Shaping a minibinder against the UPF0237 protein DBY32_05990

We begin with an 89-residue helical minibinder that lays its first and third helices across the strands of a bacterial target, the UPF0237 protein DBY32_05990. All the structures and binding outcomes here come from computation, and none has been measured.

The target sequence: MRIVVTIVGKDRVGIIARVSNVLAEHNINILNINQNIMDGFFNMVLIANMENADLQLDKLKEVFNTLGEELGVEARVQSEDIFTAMHRI

The starting binder: SNNFSDEEIKAMAKAIIQVIDKVLEEFKEELKKSDEELTKEELEEKLEEIMERIFEEVFSKVIKNPEIYEKQREMLKQQFIQIFDFFYQ

Predicted structure:
């Protein structure tokens, strides 16, 4: 299953490193990263594969909610299910 | 210069997350309504229509500076296009 992780808030040192470490600790492979910093405002969208993850999506959402609170940013995790209809077979 | 207070940054971040959540949910619902296979161009058009409506609905209440409004709108538009392109492949 692929996921979209979104991080938005005040730019500060180490946000990408913290997010990447959490994903790596849970065996989640990052496929694509797009980040923008604008007037001290940080916005990142990443796409990852959690096929080999050691936890379920609901638990990962909790992990990122906690990480967001620790970093003072908004964090969201969404599954690829939102886009499943685009590939009707 | 743009010196945002911590409260202003938090409000902007929450608004951006609200936009992302609403756009993706409405896009998913729009895809469920269609019994027909849509072209990539048709799917992009639907996504853009949803984006523009949600941007106006949410950002107009939170972002009063027109330069900042346009920067955030353009940034999110590009991120949605990148997510769409990634999952459409």
């Amino acid at each position: 299953m692929r996921i979209v992780v979104t991080i938005v808030g005040k730019d500060r040192v180490g946000i990408i490193a913290r997010v990447s470490n959490v994903l790596a600790e849970h065996n989640i492979n990052i496929l694509n990263i797009n980040q923008n910093i604008m007037d001290g405002f940080f916005n990142m969208v990443l796409i990852a594969n959690m096929e080999n993850a050691d936890l379920q999506l609901d638990k990962l959402k909790e992990v990122f909610n906690t990480l967001g609170e620790e970093l003072g940013v908004e964090a969201r995790v969404q599954s690829e299910d939102i886009f499943t209809a685009m590939h009707r077979i | 210069s743009n010196n945002f207070s911590d409260e202003e940054i938090k409000a902007m971040a929450k608004a951006i997350i609200q936009v992302i959540d609403k756009v993706l949910e409405e896009f998913k619902e729009e895809l469920k309504k269609s019994d027909e296979e849509l072209t990539k161009e048709e799917l992009e058009e639907k996504l853009e229509e949803i984006m523009e409506r949600i941007f106006e609905e949410v950002f107009s209440k939170v972002i009063k500076n027109p330069e900042i409004y346009e920067k955030q709108r353009e940034m999110l538009k590009q991120q949605f296009i990148q997510i769409f392109d990634f999952f459409y492949q």

The binder's first helix runs from the target's V8 and F41, past E74, R76 and Q78, to a short target helix carrying I82, F83 and M86. Its third helix crosses the target's M38, N43 and N34 and ends over V4, V45 and I47. At each step we mutate the best design so far, the parent sequence, and compare the result with it.

The first step combines I20V, Q72H and Q82M, and the modelled interface improves. In the binder's third helix, Q82 hydrogen-bonded to the target's N34. Methionine gives up that bond but packs against the target's N32, N34, V45 and I47, plausibly a better match for a partly hydrophobic patch. The binder's H72 adds target M38 to its contact with F41, while V20 remains peripheral. We cannot divide the credit, and all three mutations enter the parent sequence.

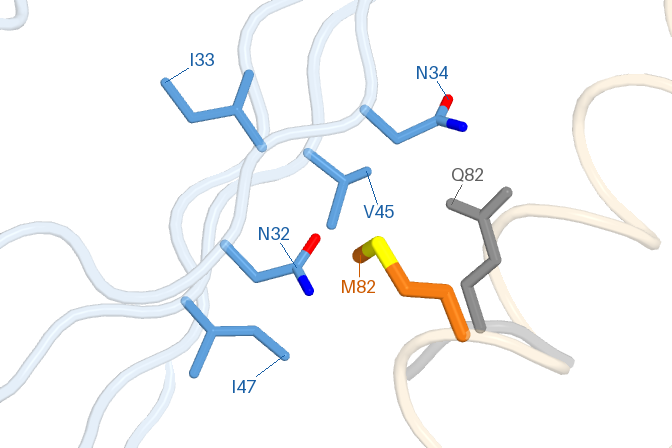
Q82M beside target N32, N34, V45 and I47, with the old side chain gray, the new one orange and target residues blue. Only one of the repeated predictions is pictured each time, with dashes for its possible hydrogen bonds; the description keeps to bonds found in a majority of the models.

Next come Q79M, F84I and F86L, all in the third helix. This variant is predicted to bind worse. Methionine cannot keep the hydrogen bonds from binder Q79 to target N34 and N43, and the binder's L86 no longer reaches target R2 and L31. Isoleucine at 84 still meets target M86. A salt bridge from binder D21 to target R76 also disappears, so there are several possible causes. We keep the parent sequence.

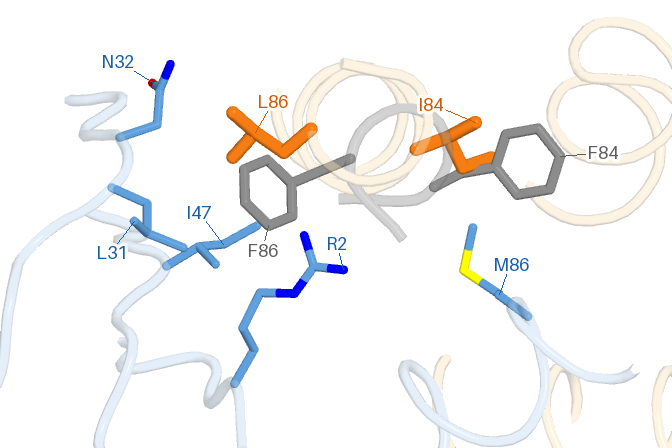
F86L and F84I with target R2, L31, N32, I47 and M86.

With I9W and Y88I, the design scores below the parent sequence and is set aside. In the first helix, tryptophan retains target K10 and F41 but trades G9 for G40, perhaps fitting less neatly than isoleucine. The binder's I88 still touches target M86, although F84 loses that contact and F87 loses a backbone hydrogen bond to target H87.

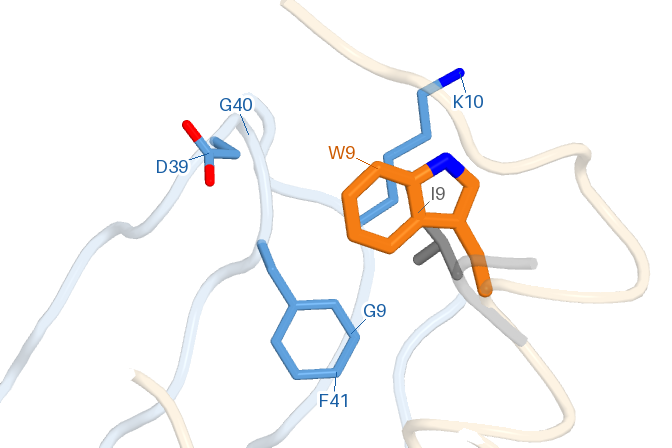
I9W with target G9, K10, G40 and F41.

The step to S34A, F86V and Q89N leaves predicted binding about the same, so none is adopted. Valine at binder position 86 packs on target N32 and I47 and makes a backbone hydrogen bond to R2, while the loop positions 34 and 89 only graze the target. A large ring at 86 seems dispensable.

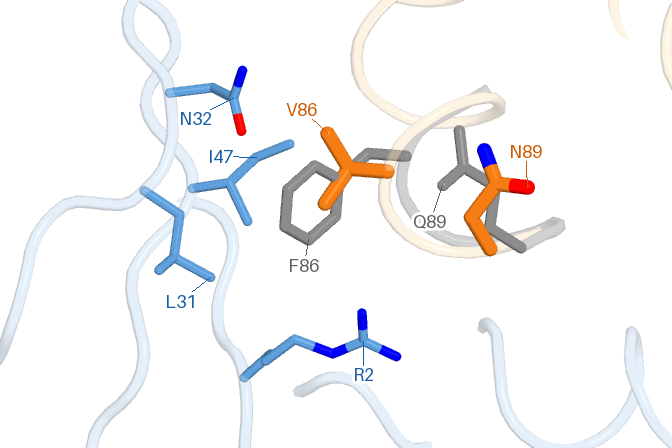
F86V and Q89N with target R2, L31, N32 and I47.

K71Q and Y88W together score level with the parent sequence, which stays. Glutamine removes a salt bridge to target D39 and most of the contact with M38, while tryptophan rests on target M86 as tyrosine did. That salt bridge may be worth little, as is common for charge pairs exposed to water.

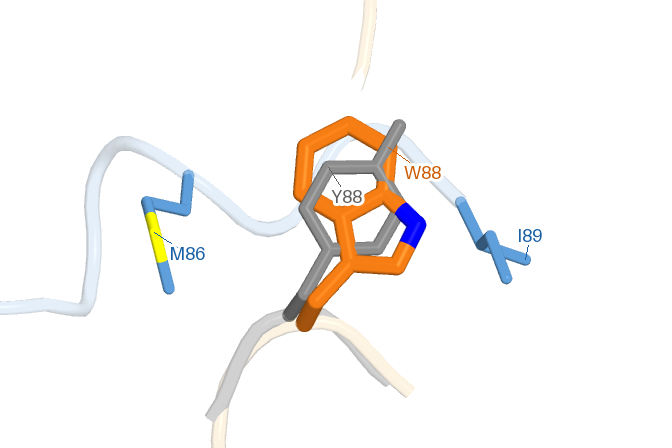
Y88W with target M86 and I89.

Now we try L38I and M75W, and the modelled interface is no better or worse. Tryptophan in the third helix keeps target N36, M38 and N43 and extends to M44 and V45, but the neighboring binder Q79 loses its hydrogen bonds to target N34 and N43. Gain and loss may cancel, or those bonds may matter little. The binder's I38 hardly touches the target, and neither mutation is kept.

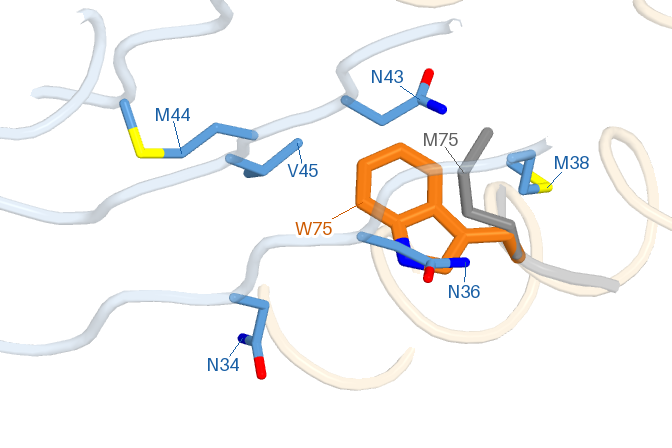
M75W with target N36, M38, N43, M44 and V45.

With F4R and I17R, the design is predicted to bind far worse, and we discard it. Binder position 4 only brushes target D39 either way, which points suspicion at 17. There, in the first helix, isoleucine packed on target T6, E74 and R76. Arginine makes hydrogen bonds and a salt bridge to E74, but brings its positive charge close to R76. The new polar contacts apparently cannot pay for repulsion and lost hydrophobic packing.

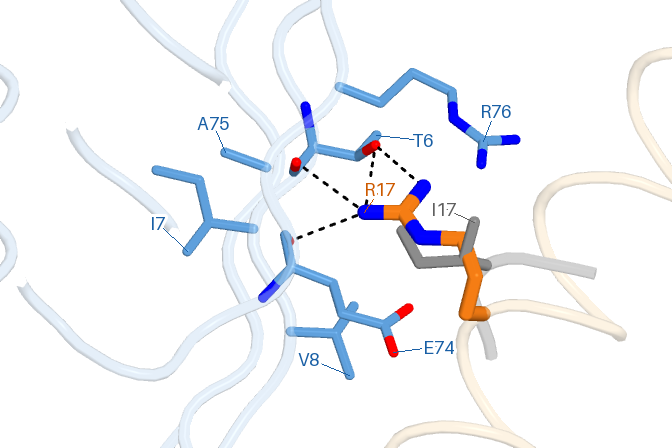
I17R with target T6, V8, E74 and R76.

The pair M82Q and F87E makes the modelled interface deteriorate. Returning to glutamine at binder position 82 restores the hydrogen bond to target N34 but surrenders N32, V45 and I47. Glutamate at 87 forms a salt bridge with target R2, yet loses the phenylalanine's packing on V4 and I47. Both mutations withdraw nonpolar surface from the same hydrophobic strip, a likely reason for the decline. Both are dropped.

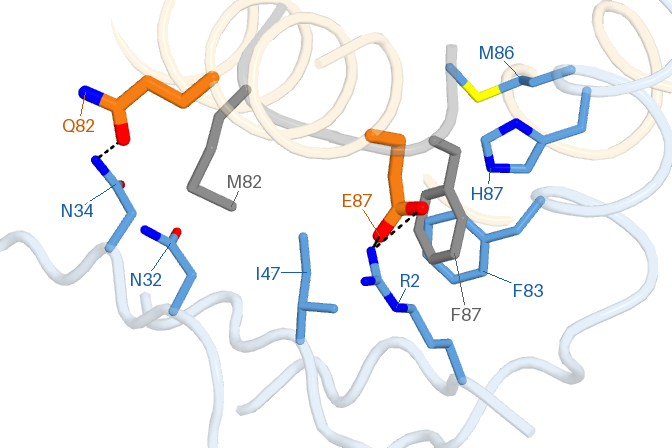
F87E and M82Q with target R2, N32, N34, I47, F83 and M86.

I17E and L31Y, both in the first helix, score below the parent sequence and go no further. Tyrosine keeps target A85 and M86 and adds R88. Glutamate loses target T6 and sits near the negative E74. We have now seen both charges at binder position 17, each meeting a like charge on the target. Although neither was tested alone, the spot between target E74 and R76 seems to suit an uncharged side chain.

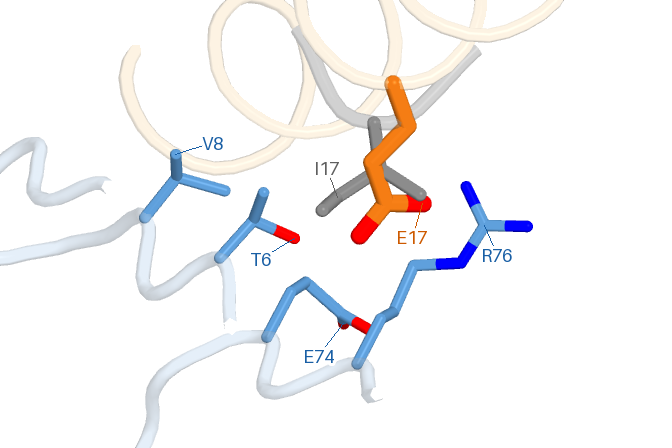
I17E with target T6, V8, E74 and R76.

For L38F and M82Y, predicted binding is essentially unchanged, and so is the parent sequence. The binder's F38 finds no lasting contact. Tyrosine covers the same target residues as methionine and adds a hydrogen bond to N32, while binder Q79 loses its hold on target N34. Position 82 appears to accept a ring that preserves the packing.

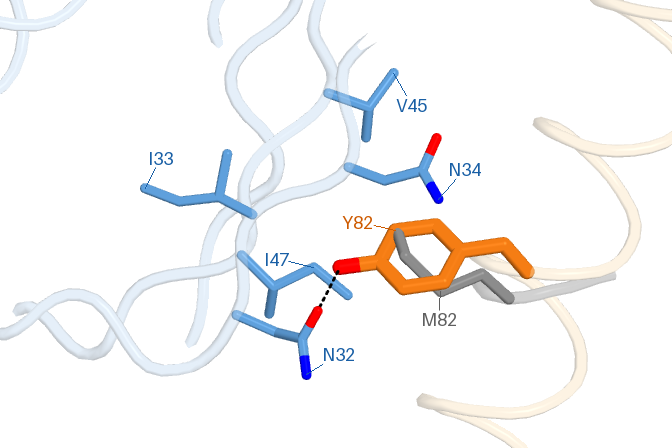
M82Y with target N32, N34, V45 and I47.

The following step, M75I with F86V, is predicted to bind better. Isoleucine keeps target N36 and M38 while releasing N43, and valine again makes its backbone hydrogen bond to target R2. Nearby, binder M82 gains target I33 and binder I83 gains target I47, suggesting that smaller side chains let the third helix settle more closely. F86V appeared earlier in a neutral combination, so the gain may depend on M75I or on the pairing. We carry both forward.

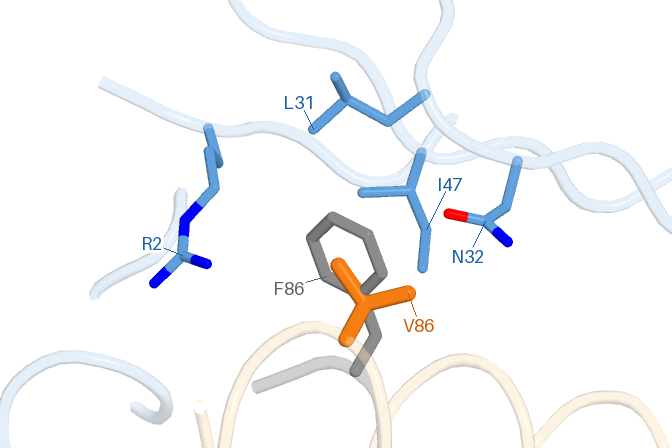
F86V with target R2, L31, N32 and I47.

S34A, E37K and K71E make little difference to the modelled interface and are not retained. The two loop mutations have almost no contact with the target. Glutamate at binder position 71 replaces the salt bridge to target D39 with a like-charge approach, while packing on M38. That even a reversal is tolerated suggests again that this charge pair contributes little.

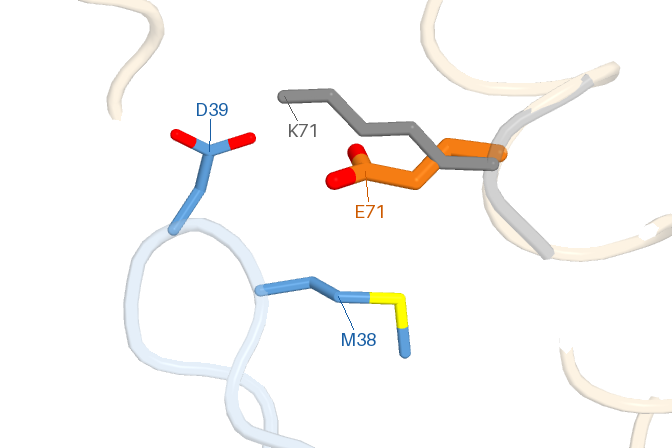
K71E with target M38 and D39.

Then we make I16T and F87M, and the design scores above the parent sequence. Threonine in the first helix holds target V8 but lets go of F41, which binder F4 now touches, along with M38. Methionine at 87 retains target R2, V4, I47 and F83, trades M86 for I82, and adds a backbone hydrogen bond to R2. Its flexible, nonpolar chain may fit this hydrophobic area better than a rigid ring, though the mutations were not separated. Both join the parent sequence.

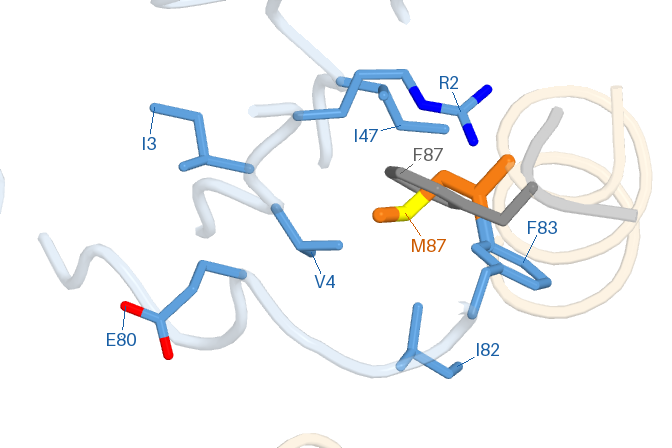
F87M with target R2, V4, I47, I82 and F83.

Under E36R and Q89N, the modelled interface deteriorates, so we leave them behind. Binder position 36 has no persistent contact before or after, and N89 loses only faint contacts with target R2 and R88. Packing shifts elsewhere, but these contacts offer no clear explanation.

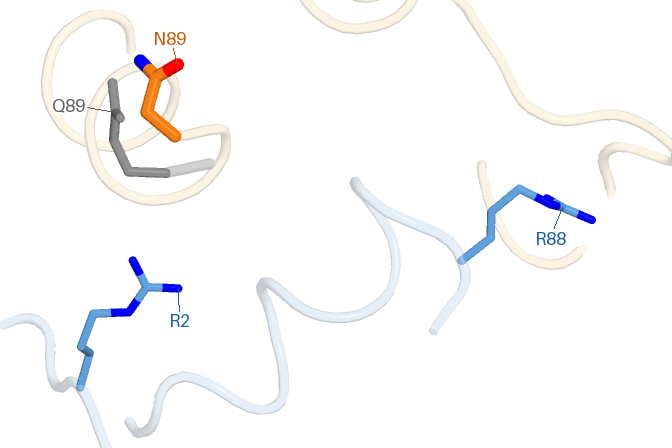
Q89N with target R2 and R88.

A variant carrying S1E, D21Q and L24M is predicted to bind worse and is not kept. In the first helix, D21 made a salt bridge with target R76 and a hydrogen bond with Q78, and glutamine scarcely reaches either. Methionine at 24 meets target F83 in place of V4, while binder position 1 loses only a slight touch on target D39. The lost acidic anchor is a plausible cause, though not an isolated one.

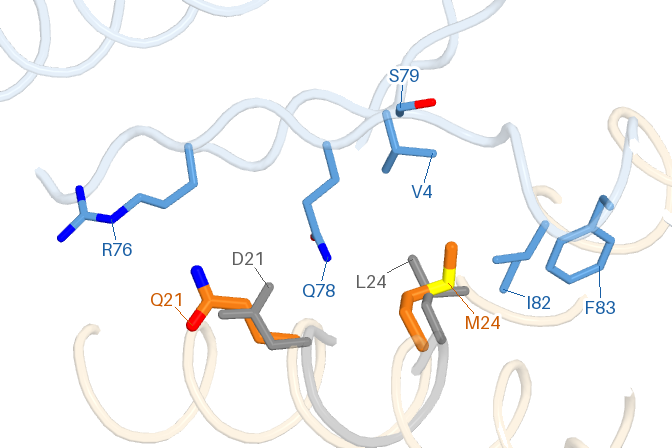
L24M and D21Q with target V4, R76, Q78 and F83.

V20A, L24F and L31N, along the same helix, also score below the parent sequence, which stands. Alanine pulls away from target Q78, and asparagine exchanges target M86 for A85. Phenylalanine reaches target Q78, I82 and F83 but loses V4, as methionine did. Its broader reach apparently does not offset the nonpolar packing lost around it.

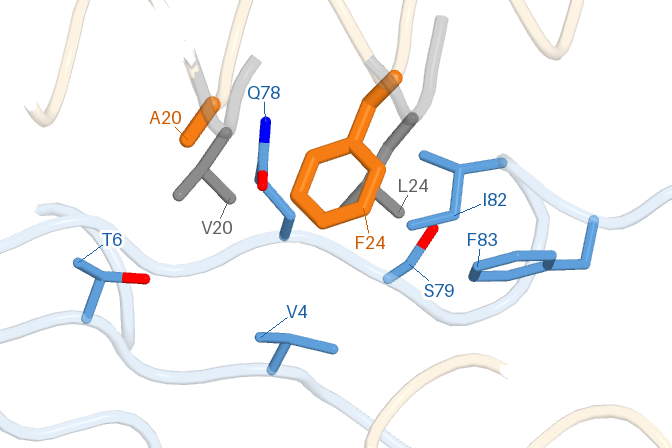
L24F and V20A with target V4, Q78, I82 and F83.

With M82F and I83G, the modelled interface deteriorates, and the parent sequence stays. Phenylalanine keeps the methionine's partners, much as tyrosine did. Glycine, however, strips away the side chain that packed on target V4, V45 and I47, and it tends to destabilize helices. That makes I83G the likelier cause.

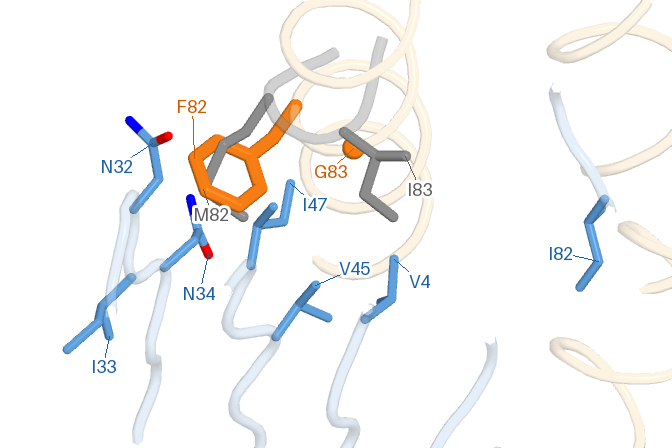
M82F and I83G with target V4, N32, N34, V45 and I47.

A13S and E67R score about even with the parent sequence and are left out. Serine in the first helix packs on target V8 just as alanine did, and binder position 67 has no stable contact in either form. A small polar side chain seems acceptable at 13.

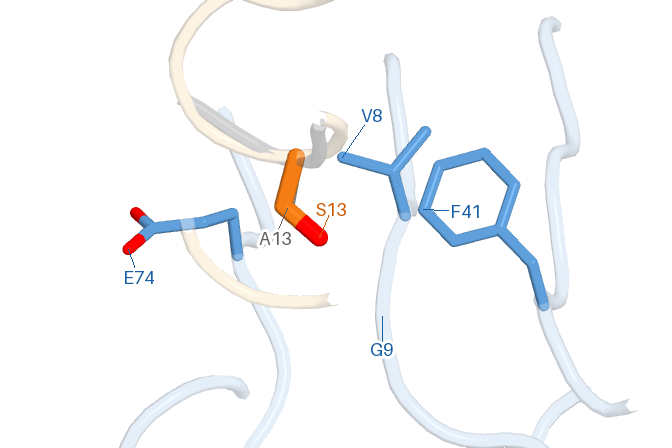
A13S with target V8, G9, F41 and E74.

The best design overall is therefore the one reached with I16T and F87M, which also carries I20V, Q72H, M75I, Q82M and F86V. It is predicted to bind far better than the starting design, and its interface is modelled with confidence.

The final binder: SNNFSDEEIKAMAKATIQVVDKVLEEFKEELKKSDEELTKEELEEKLEEIMERIFEEVFSKVIKNPEIYEKHREILKQQFIMIFDVMYQ

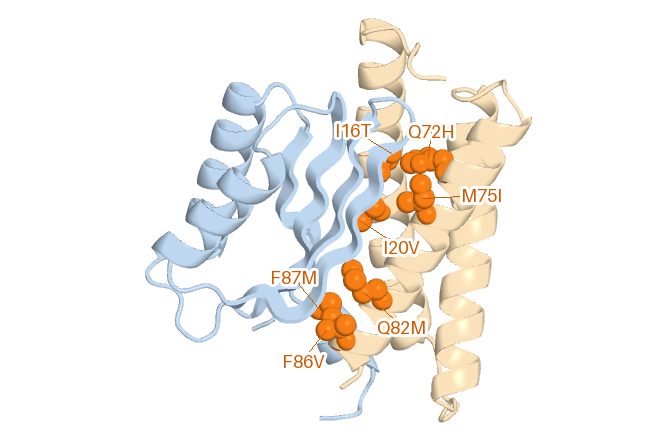
The whole final complex, with the target pale blue, the binder pale orange and side chains that differ from the start as orange spheres.

So what does this target want? Remembering that the mutations came in groups, the predictions favor nonpolar coverage of the target's V4, V45 and I47. On the binder, that means methionine or a ring at 82, isoleucine at 83 and methionine at 87, with compact valine at 86 and isoleucine at 75. Along the first helix, they favor isoleucine at 9 against target F41, isoleucine at 17 between target E74 and R76, aspartate at 21 for target R76 and Q78, and leucines at 24 and 31 for target V4 and M86.

The predictions argue against either charge at binder position 17, glutamate at 87 and glycine at 83, and they show little preference for the charge at 71. Above all, they discourage giving up hydrophobic packing to gain a hydrogen bond or salt bridge.